A surface made of an exposed strand beside a helix poses a mixed chemical problem. The strand offers backbone hydrogen bonds, small nonpolar side chains offer packing, and the charges around them, mostly acidic, need either partners or water. Here that surface belongs to the phosphocarrier protein HPr from Halobacteria, and the binder is a nanobody. None of these binders has been made or tested, so every structure and binding effect is a prediction.

The target sequence: MAAKSATVVVEHETGLHARPASMFVQTASKFETDISVRKAGGETEVDAKSSIAVLSLGVGPDEEIVITADGNDGEQAVERLVELVRNDFDLDT

The starting nanobody: QVQLVESGGGLVQAGGSLRLACIASGRTFRVLEMAWFRQAPGKEREFVAAIVLSDGSTYYGESVKGRFTISRDNAKNTVYLQMNRLKPEDTAVYFCAASRVTFFEQGLERWYRFWGQGTQVTVSS

The predicted pose of the binder on its target:
């Protein structure tokens, strides 16, 4: 099973911090597969299910992230997280 | 915030060639991928080609692979579609599209946020 990846721009004014980071981690945690995230151009990949790790990436506004997952629900996980990020972390709909 | 303008469409005989251009303006530094789609009368819009702007990776729909080539000019934020060995079945309105997402599967219309007005390509027999 090959890992699946997507790149998305974080447009939110806080980047991937505070409430956006919390929502990202909560969404990632709904999936059984391992999910990693890194800055585009960076080599440090962190556990997308760890708030401390995600915050440590230091993703600012208008920066690109790469989300990677594999396993049984990996494609769905990547798709769901990309949707969250590109919709500016607006989940109330 | 990102405007896309297509050019280069027109009428051409079967077997001929056309080159489409799409010029992106506005806040283009946040565009990760550009693509061409087409829609023939009475049909669903269909993926034609995509290019990832950072590394130049290209992807093609099966019906155009080997005949069409997508390319880019980073200095001008312009993407081209070279269309060779055109067939009447290639007749359609061609749309330029852009995305702030590069997904693991290319050509999914929902990921492209910005769209041009389209340019008509008509291939006569």
């Amino acid at each position: 099973m090959a890992a699946k990846s997507a790149t998305v721009v974080v447009e939110h004014e806080t980047g991937l911090h505070a409430r956006p980071a919390s929502m990202f981690v909560q969404t990632a945690s709904k999936f059984e597969t391992d999910i990693s995230v890194r800055k585009a151009g960076g080599e440090t990949e962190v556990d997308a299910k760890s708030s401390i790790a995600v915050l440590s990436l230091g993703v600012g506004p208008d920066e690109e992230i790469v989300i990677t997952a594999d396993g049984n629900d990996g494609e769905q996980a990547v798709e769901r997280l990309v949707e969250l990020v590109r919709n500016d972390f607006d989940l109330d709909t | 915030q990102v405007q896309l303008v297509e050019s280069g469409g027109g009428l051409v005989q079967a077997g001929g060639s056309l080159r489409l251009a799409c010029i992106a303006s506005g806040r283009t530094f946040r565009v990760l991928e550009m693509a061409w789609f087409r829609q023939a009368p009475g049909k669903e819009r269909e993926f034609v080609a995509a290019i990832v702007l950072s590394d130049g990776s290209t992807y093609y729909g099966e019906s155009v692979k080997g005949r069409f080539t997508i390319s880019r000019d980073n200095a001008k934020n312009t993407v081209y579609l070279q269309m060779n060995r055109l067939k009447p079945e290639d007749t359609a309105v061609y749309f330029c599209a852009a995305s702030r997402v590069t997904f693991f599967e290319q050509g999914l219309e929902r990921w492209y946020r910005f769209w041009g007005q389209g340019t008509q390509v008509t291939v006569s027999s």

Numbering runs sequentially along each chain and follows no antibody scheme. At the start, the binder's CDR3 pairs its backbone with target Ser5, Thr7 and Val9, while its Val101, Phe103, Phe104 and Trp111 lie against the helix spanning target Glu75 to Arg86. In CDR1, Leu32 rests on the target's strands, and arginines from both loops meet target carboxylates. Every edit is made in the binder, on the running best.

The first variant combines Ser54Arg in CDR2 with Thr102Ile and Phe104Trp in CDR3, and the predicted binding verdict is much worse. Arg54 gains a salt bridge to target Glu64, Ile102 adds packing against target Thr7, and Trp104 extends to target Glu79. Binder Arg113 also finds new partners, but CDR1 loses some contact with target Asp62, and binder Arg100 no longer packs against target Val9. The loss cannot be assigned to one edit, and the starting design stays.

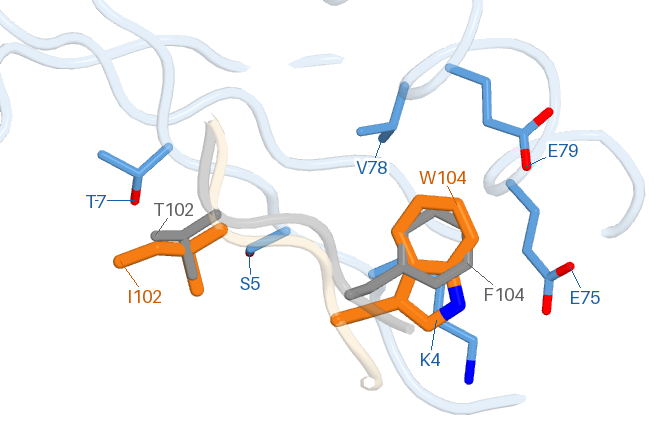
Phe104Trp and Thr102Ile, with old side chains in gray, new ones in orange, and target Lys4, Ser5, Thr7, Glu75, Val78 and Glu79 in blue. Throughout, dashed lines are the polar contacts of just the one model drawn; the text goes by what most predictions agree on, which may be fewer bonds.

The variant with Thr102Ile, Phe103His and Phe104Trp is a keeper, predicted to bind better. His103 gives up the phenylalanine's packing against target Ala6, Val78, Glu79 and Val82 for a hydrogen bond to Glu79. Trp104 loses the backbone bond to target Ser5 but spreads over Ser5, Ala6 and Glu79, in addition to Lys4, Glu75 and Val78. Ile102 again touches target Thr7. Since the previous variant also has Ile102 and Trp104, one reading is that the indole fits better beside a smaller, polar residue at 103, though the two variants differ at 54 as well. All three edits go forward.

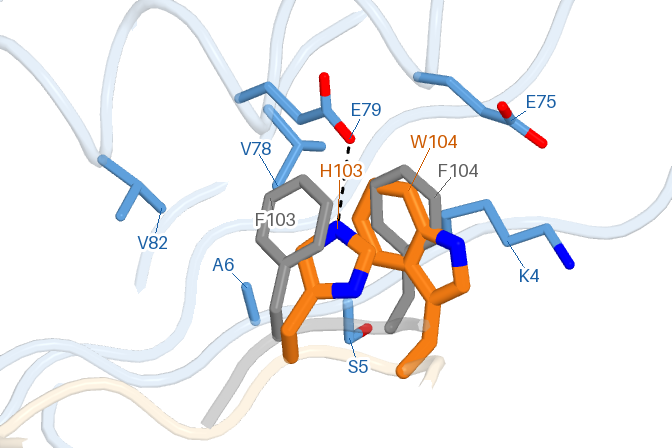
Phe104Trp and Phe103His among target Lys4, Ser5, Ala6, Glu75, Val78, Glu79 and Val82.

According to the prediction, the variant with Arg100Ser and Ile102Leu binds better than the running best. Both positions keep their backbone bonds and packing, Ser100 with target Val9 and Leu102 with target Thr7. The salt bridge from position 100 to target Glu11 disappears, but binder Arg30 takes up that partner, while CDR1 sheds some contact with target Asp62. The small serine may make room for Arg30, although the leucine could also contribute. Both edits are kept.

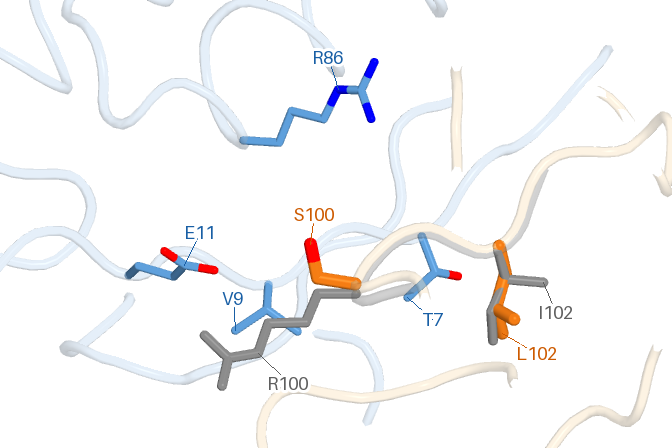
Arg100Ser and Ile102Leu beside target Thr7, Val9, Glu11 and Arg86.

The Phe29Glu, Leu32Gln and Leu102Met variant, set against the running best, is a far weaker binder in the model. It has no reliable placement, so only the old contacts can guide us. Binder Phe29 lies against target Asp62, where a glutamate would bring like charges together, and glutamine would put a polar amide where Leu32 covers target Val9. Either could hurt, and the methionine's share is unknown.

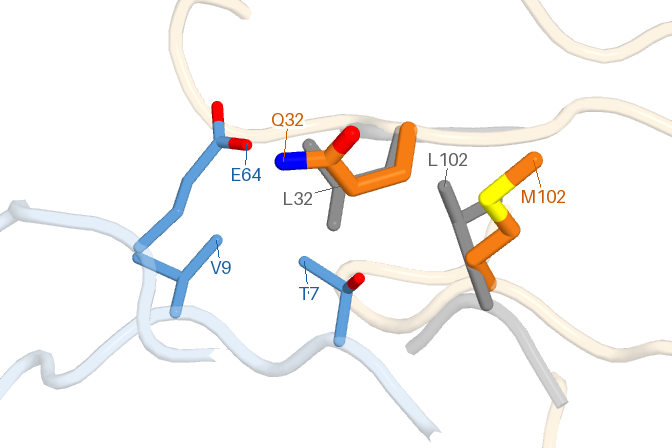
Leu102Met and Leu32Gln, overlaid on the earlier design's pose, with target Thr7, Val9 and Glu64.

It would seem that Arg30Asn with Val101Met leaves predicted affinity much lower. The resulting complex is too uncertain to read. Asparagine cannot replace the salt bridges from Arg30 to target Glu11 and Asp62, and methionine may be too long for the space Val101 fills among target Val8, Val82 and Arg86.

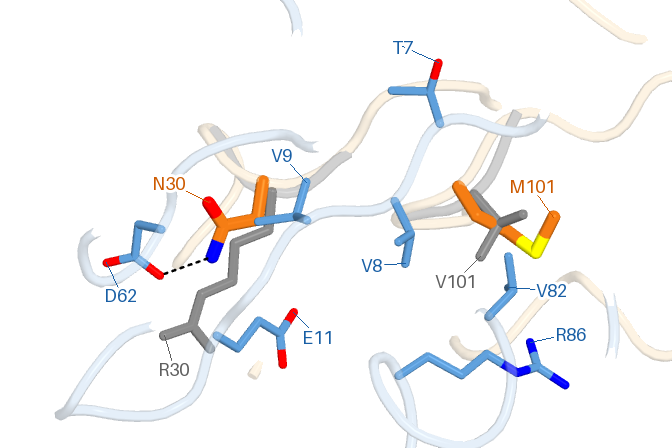
Val101Met and Arg30Asn near target Val8, Glu11, Asp62, Val82 and Arg86.

For Leu32Gly, Arg110Lys and Trp111Pro together, the computed verdict is that binding worsens greatly. No dependable binding mode emerges. Glycine removes the side chain that covers target Thr7, Val9 and Glu64, while proline removes the CDR3 indole lying along target Glu79, Val82, Glu83 and Arg86. With so much packing surface gone, we cannot tell whether lysine could maintain the salt bridges from position 110 to the target helix.

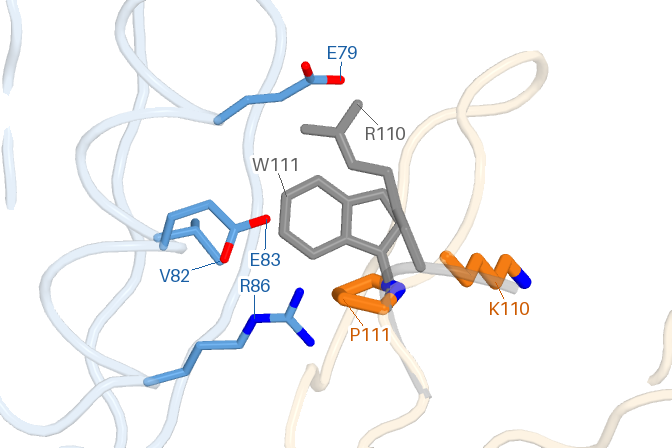
Trp111Pro and Arg110Lys, placed on the earlier design's pose, against target Glu79, Val82, Glu83 and Arg86.

The Ser100Asn and Arg113Ser variant brings no real gain or loss in predicted binding. Asn100 keeps the backbone bond and packing with target Val9 and adds a hydrogen bond to target Glu11. Ser113, late in CDR3, gives up the salt bridge to that glutamate but still hydrogen-bonds to target Arg86. The changes may offset each other, or both may matter little. Neither is carried forward.

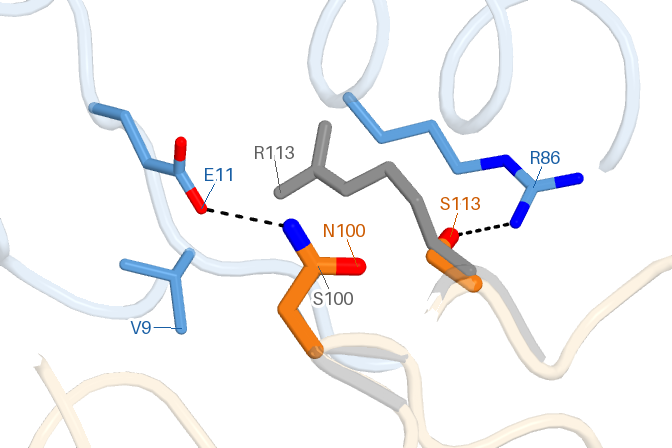
Ser100Asn and Arg113Ser with target Val9, Glu11 and Arg86.

By the prediction, Leu32Phe alone binds far worse than the running best. The ring touches the same target residues as the leucine, Thr7, Val9 and Glu64, and the damage appears elsewhere: binder Phe29 leaves target Asp62, and binder Ser100 loses both its packing and its backbone bond with target Val9. The bulkier, stiffer side chain probably props the binder away from the strand.

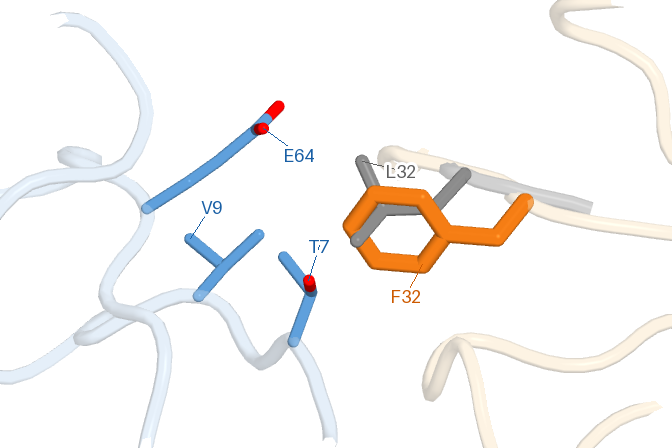
Leu32Phe against target Thr7, Val9 and Glu64.

Compared with the running best, the Leu102Val and Trp104Phe variant is expected to be a much weaker binder. Val102 retains the contacts with target Thr7, whereas Phe104 no longer reaches target Ala6. Binder Arg110 loses its bridge to target Glu83, and binder Leu32 and His103 gain a little packing. The smaller ring may fill the space between strand and helix less well, but these modest shifts do not fully explain so large a drop, and the valine may share the blame.

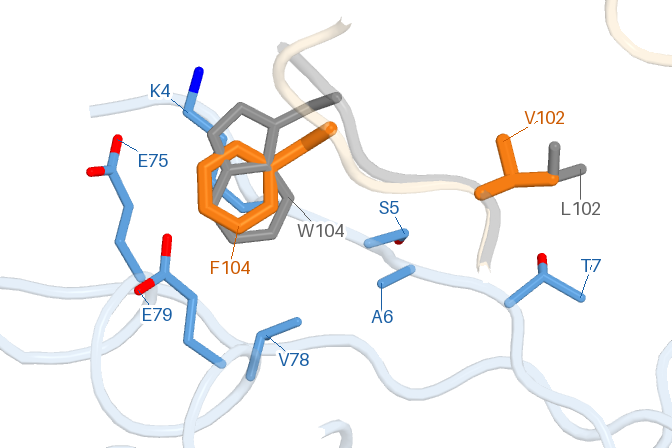
Trp104Phe and Leu102Val with target Lys4 through Thr7, Glu75, Val78 and Glu79.

It appears that Leu32Gln, Ser100Asp and Tyr112Arg leave modelled affinity far lower. The binder finds no convincing position. Its Leu32 again turns polar, and Asp100 would set a negative charge near target Glu11. Tyr112 in CDR3 only grazes target Arg86, but an arginine there could repel it. These possible causes cannot be separated.

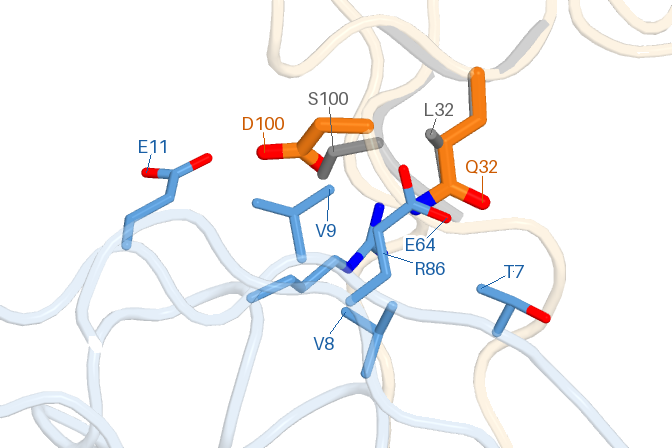
Leu32Gln and Ser100Asp, superimposed on the earlier design's pose, near target Thr7, Val9, Glu11 and Glu64.

The verdict on Ser100Tyr with Leu102Tyr is sharply worsened binding in the model. The new contacts cannot be trusted, but both old residues pair their backbones with the target strand, at Val9 and Thr7. Such pairing needs a close approach, which one or both large rings may obstruct.

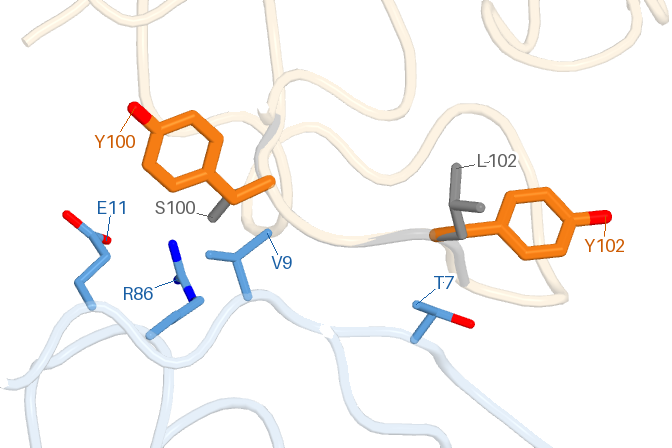
Ser100Tyr and Leu102Tyr beside target Thr7, Val9, Glu11 and Arg86.

The Trp104Asp and Trp111Glu variant is one to drop, predicted to bind far worse. It has no well-defined complex. The two indoles cover target Val78 and Val82 and their neighbours, so the edits would both strip away nonpolar packing and bring carboxylates toward target Glu75, Glu79 and Glu83.

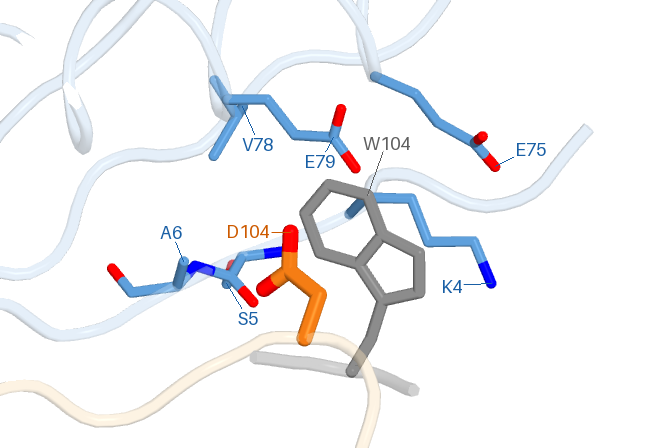
Trp104Asp, mapped onto the earlier design's pose, among target Lys4, Ser5, Ala6, Glu75, Val78 and Glu79.

The prediction has the Trp104Thr and Arg110Ser variant binding much worse than the running best. Its placement is again unresolved, this time without any added acid. Threonine is probably too small to span from target Ala6 to Val78 as the indole does, and serine cannot form the arginine's salt bridges with target Glu79 and Glu83.

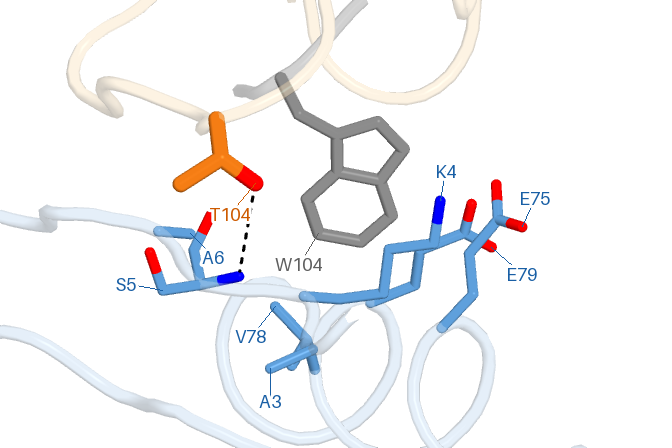
Trp104Thr with target Ala3 through Ala6, Glu75, Val78 and Glu79.

The Ser54Arg variant, set against the running best, is computed to be a roughly equivalent binder. The serine has no consistent target contact, whereas the arginine bridges to target Glu64, and meanwhile binder Arg110 loses its bridge to target Glu83. An exposed ion pair often barely repays the cost of shedding water, which may apply here. The result also hints that Arg54 alone does not account for the first variant's loss, though the background differs. Ser54 stays.

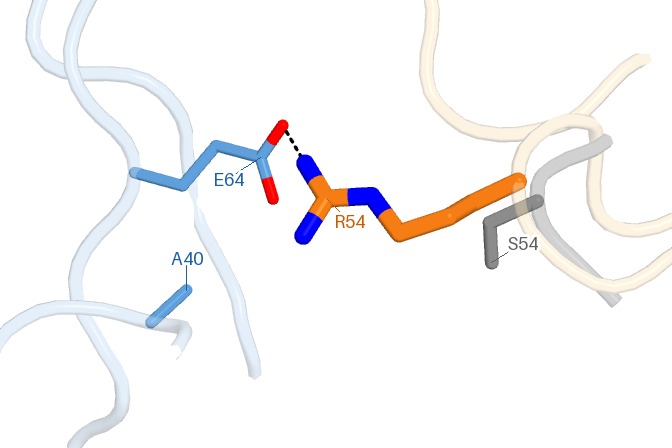
Ser54Arg near target Ala40 and Glu64.

It would seem that Leu102Asp leaves predicted affinity far lower. This single edit is enough to leave the binder without a credible docking position. Leu102 packs against target Thr7 and shares a backbone bond with it. Aspartate could form that bond in principle, but it is a poor strand former, costly to bury and unwelcome near an acidic surface, any of which might undo the pairing.

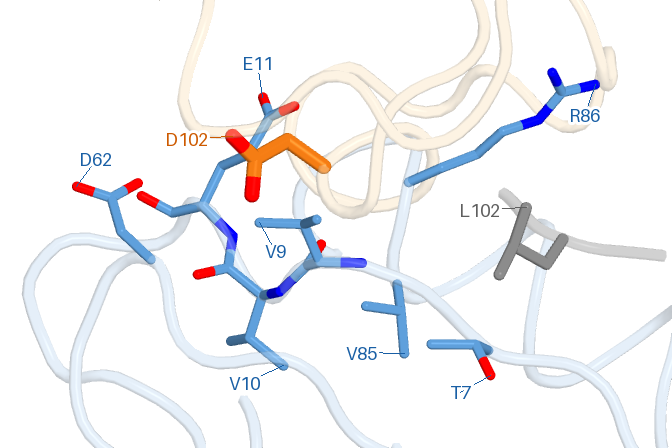
Leu102Asp, overlaid on the earlier design's pose, with target Thr7, Val9, Glu11, Asp62 and Arg86.

For Glu33Pro in CDR1, the predicted binding verdict is improved. Neither side chain makes lasting contact with the target, and the variant even loses the packing of binder Leu102 against target Thr7 and the bridge from binder Arg110 to target Glu83. The contacts therefore do not explain the gain. Proline may steady the backbone next to binder Leu32, or removing a negative charge may ease the approach to an acidic target. The edit is kept.

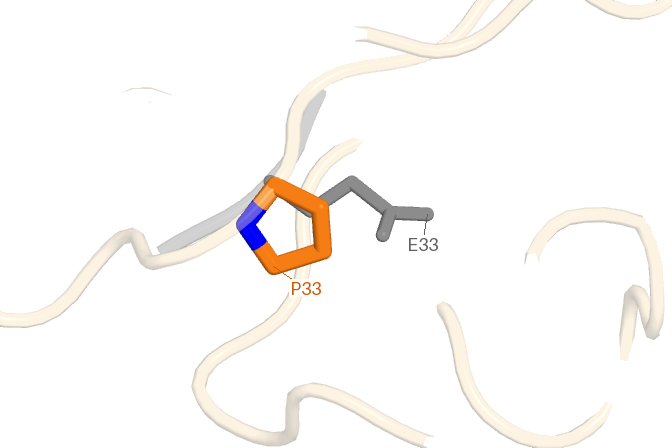
Glu33Pro in the binder, with no target residue close enough to be drawn.

The Arg30Asp, Ser100Gly and Val101Tyr variant is one to discard, with far worse binding predicted. Its orientation on the target is uncertain. Asp30 reverses the charge facing target Glu11 and Asp62, glycine may loosen the backbone paired with target Val9, and tyrosine may overfill the space beside target Val8 and Val82.

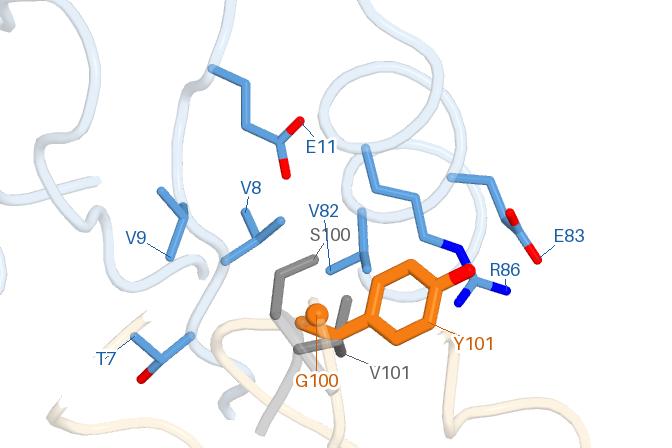
Val101Tyr and Ser100Gly, placed on the earlier design's pose, near target Val8, Val9, Glu11, Val82 and Arg86.

The best design overall is thus the Glu33Pro variant, which also carries Arg100Ser, Thr102Leu, Phe103His and Phe104Trp relative to the start. It is predicted to bind far better than the starting nanobody, and its interface is modelled with confidence.

Its sequence: QVQLVESGGGLVQAGGSLRLACIASGRTFRVLPMAWFRQAPGKEREFVAAIVLSDGSTYYGESVKGRFTISRDNAKNTVYLQMNRLKPEDTAVYFCAASSVLHWEQGLERWYRFWGQGTQVTVSS

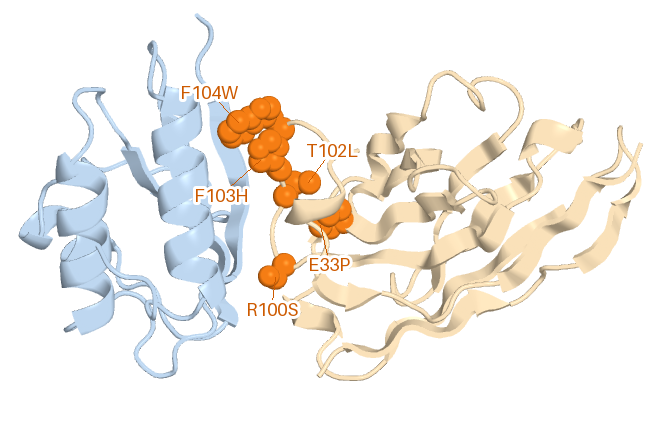
The whole final complex, with the target in pale blue, the binder in pale orange and the side chains that differ from the start as orange spheres.

The predictions favor a binder whose CDR3 pairs with the target strand through positions 100 and 102, with a small, neutral polar residue at 100, a compact valine at 101 and leucine at 102. Along the helix they favor tryptophans at binder positions 104 and 111, with His103 hydrogen-bonding to target Glu79. In CDR1 they favor leucine at 32 and proline at 33, while binder Arg30 and Arg110 answer the target's acids. Most of these preferences rest on combined edits, and the most direct evidence concerns positions 32, 33 and 102.

The same predictions argue against extra bulk at binder positions 32 and 101, against shrinking the tryptophans, and against placing carboxylates on the contact face. An added peripheral salt bridge brings no clear predicted benefit, so the priority is close backbone pairing with well-fitted nonpolar side chains around it.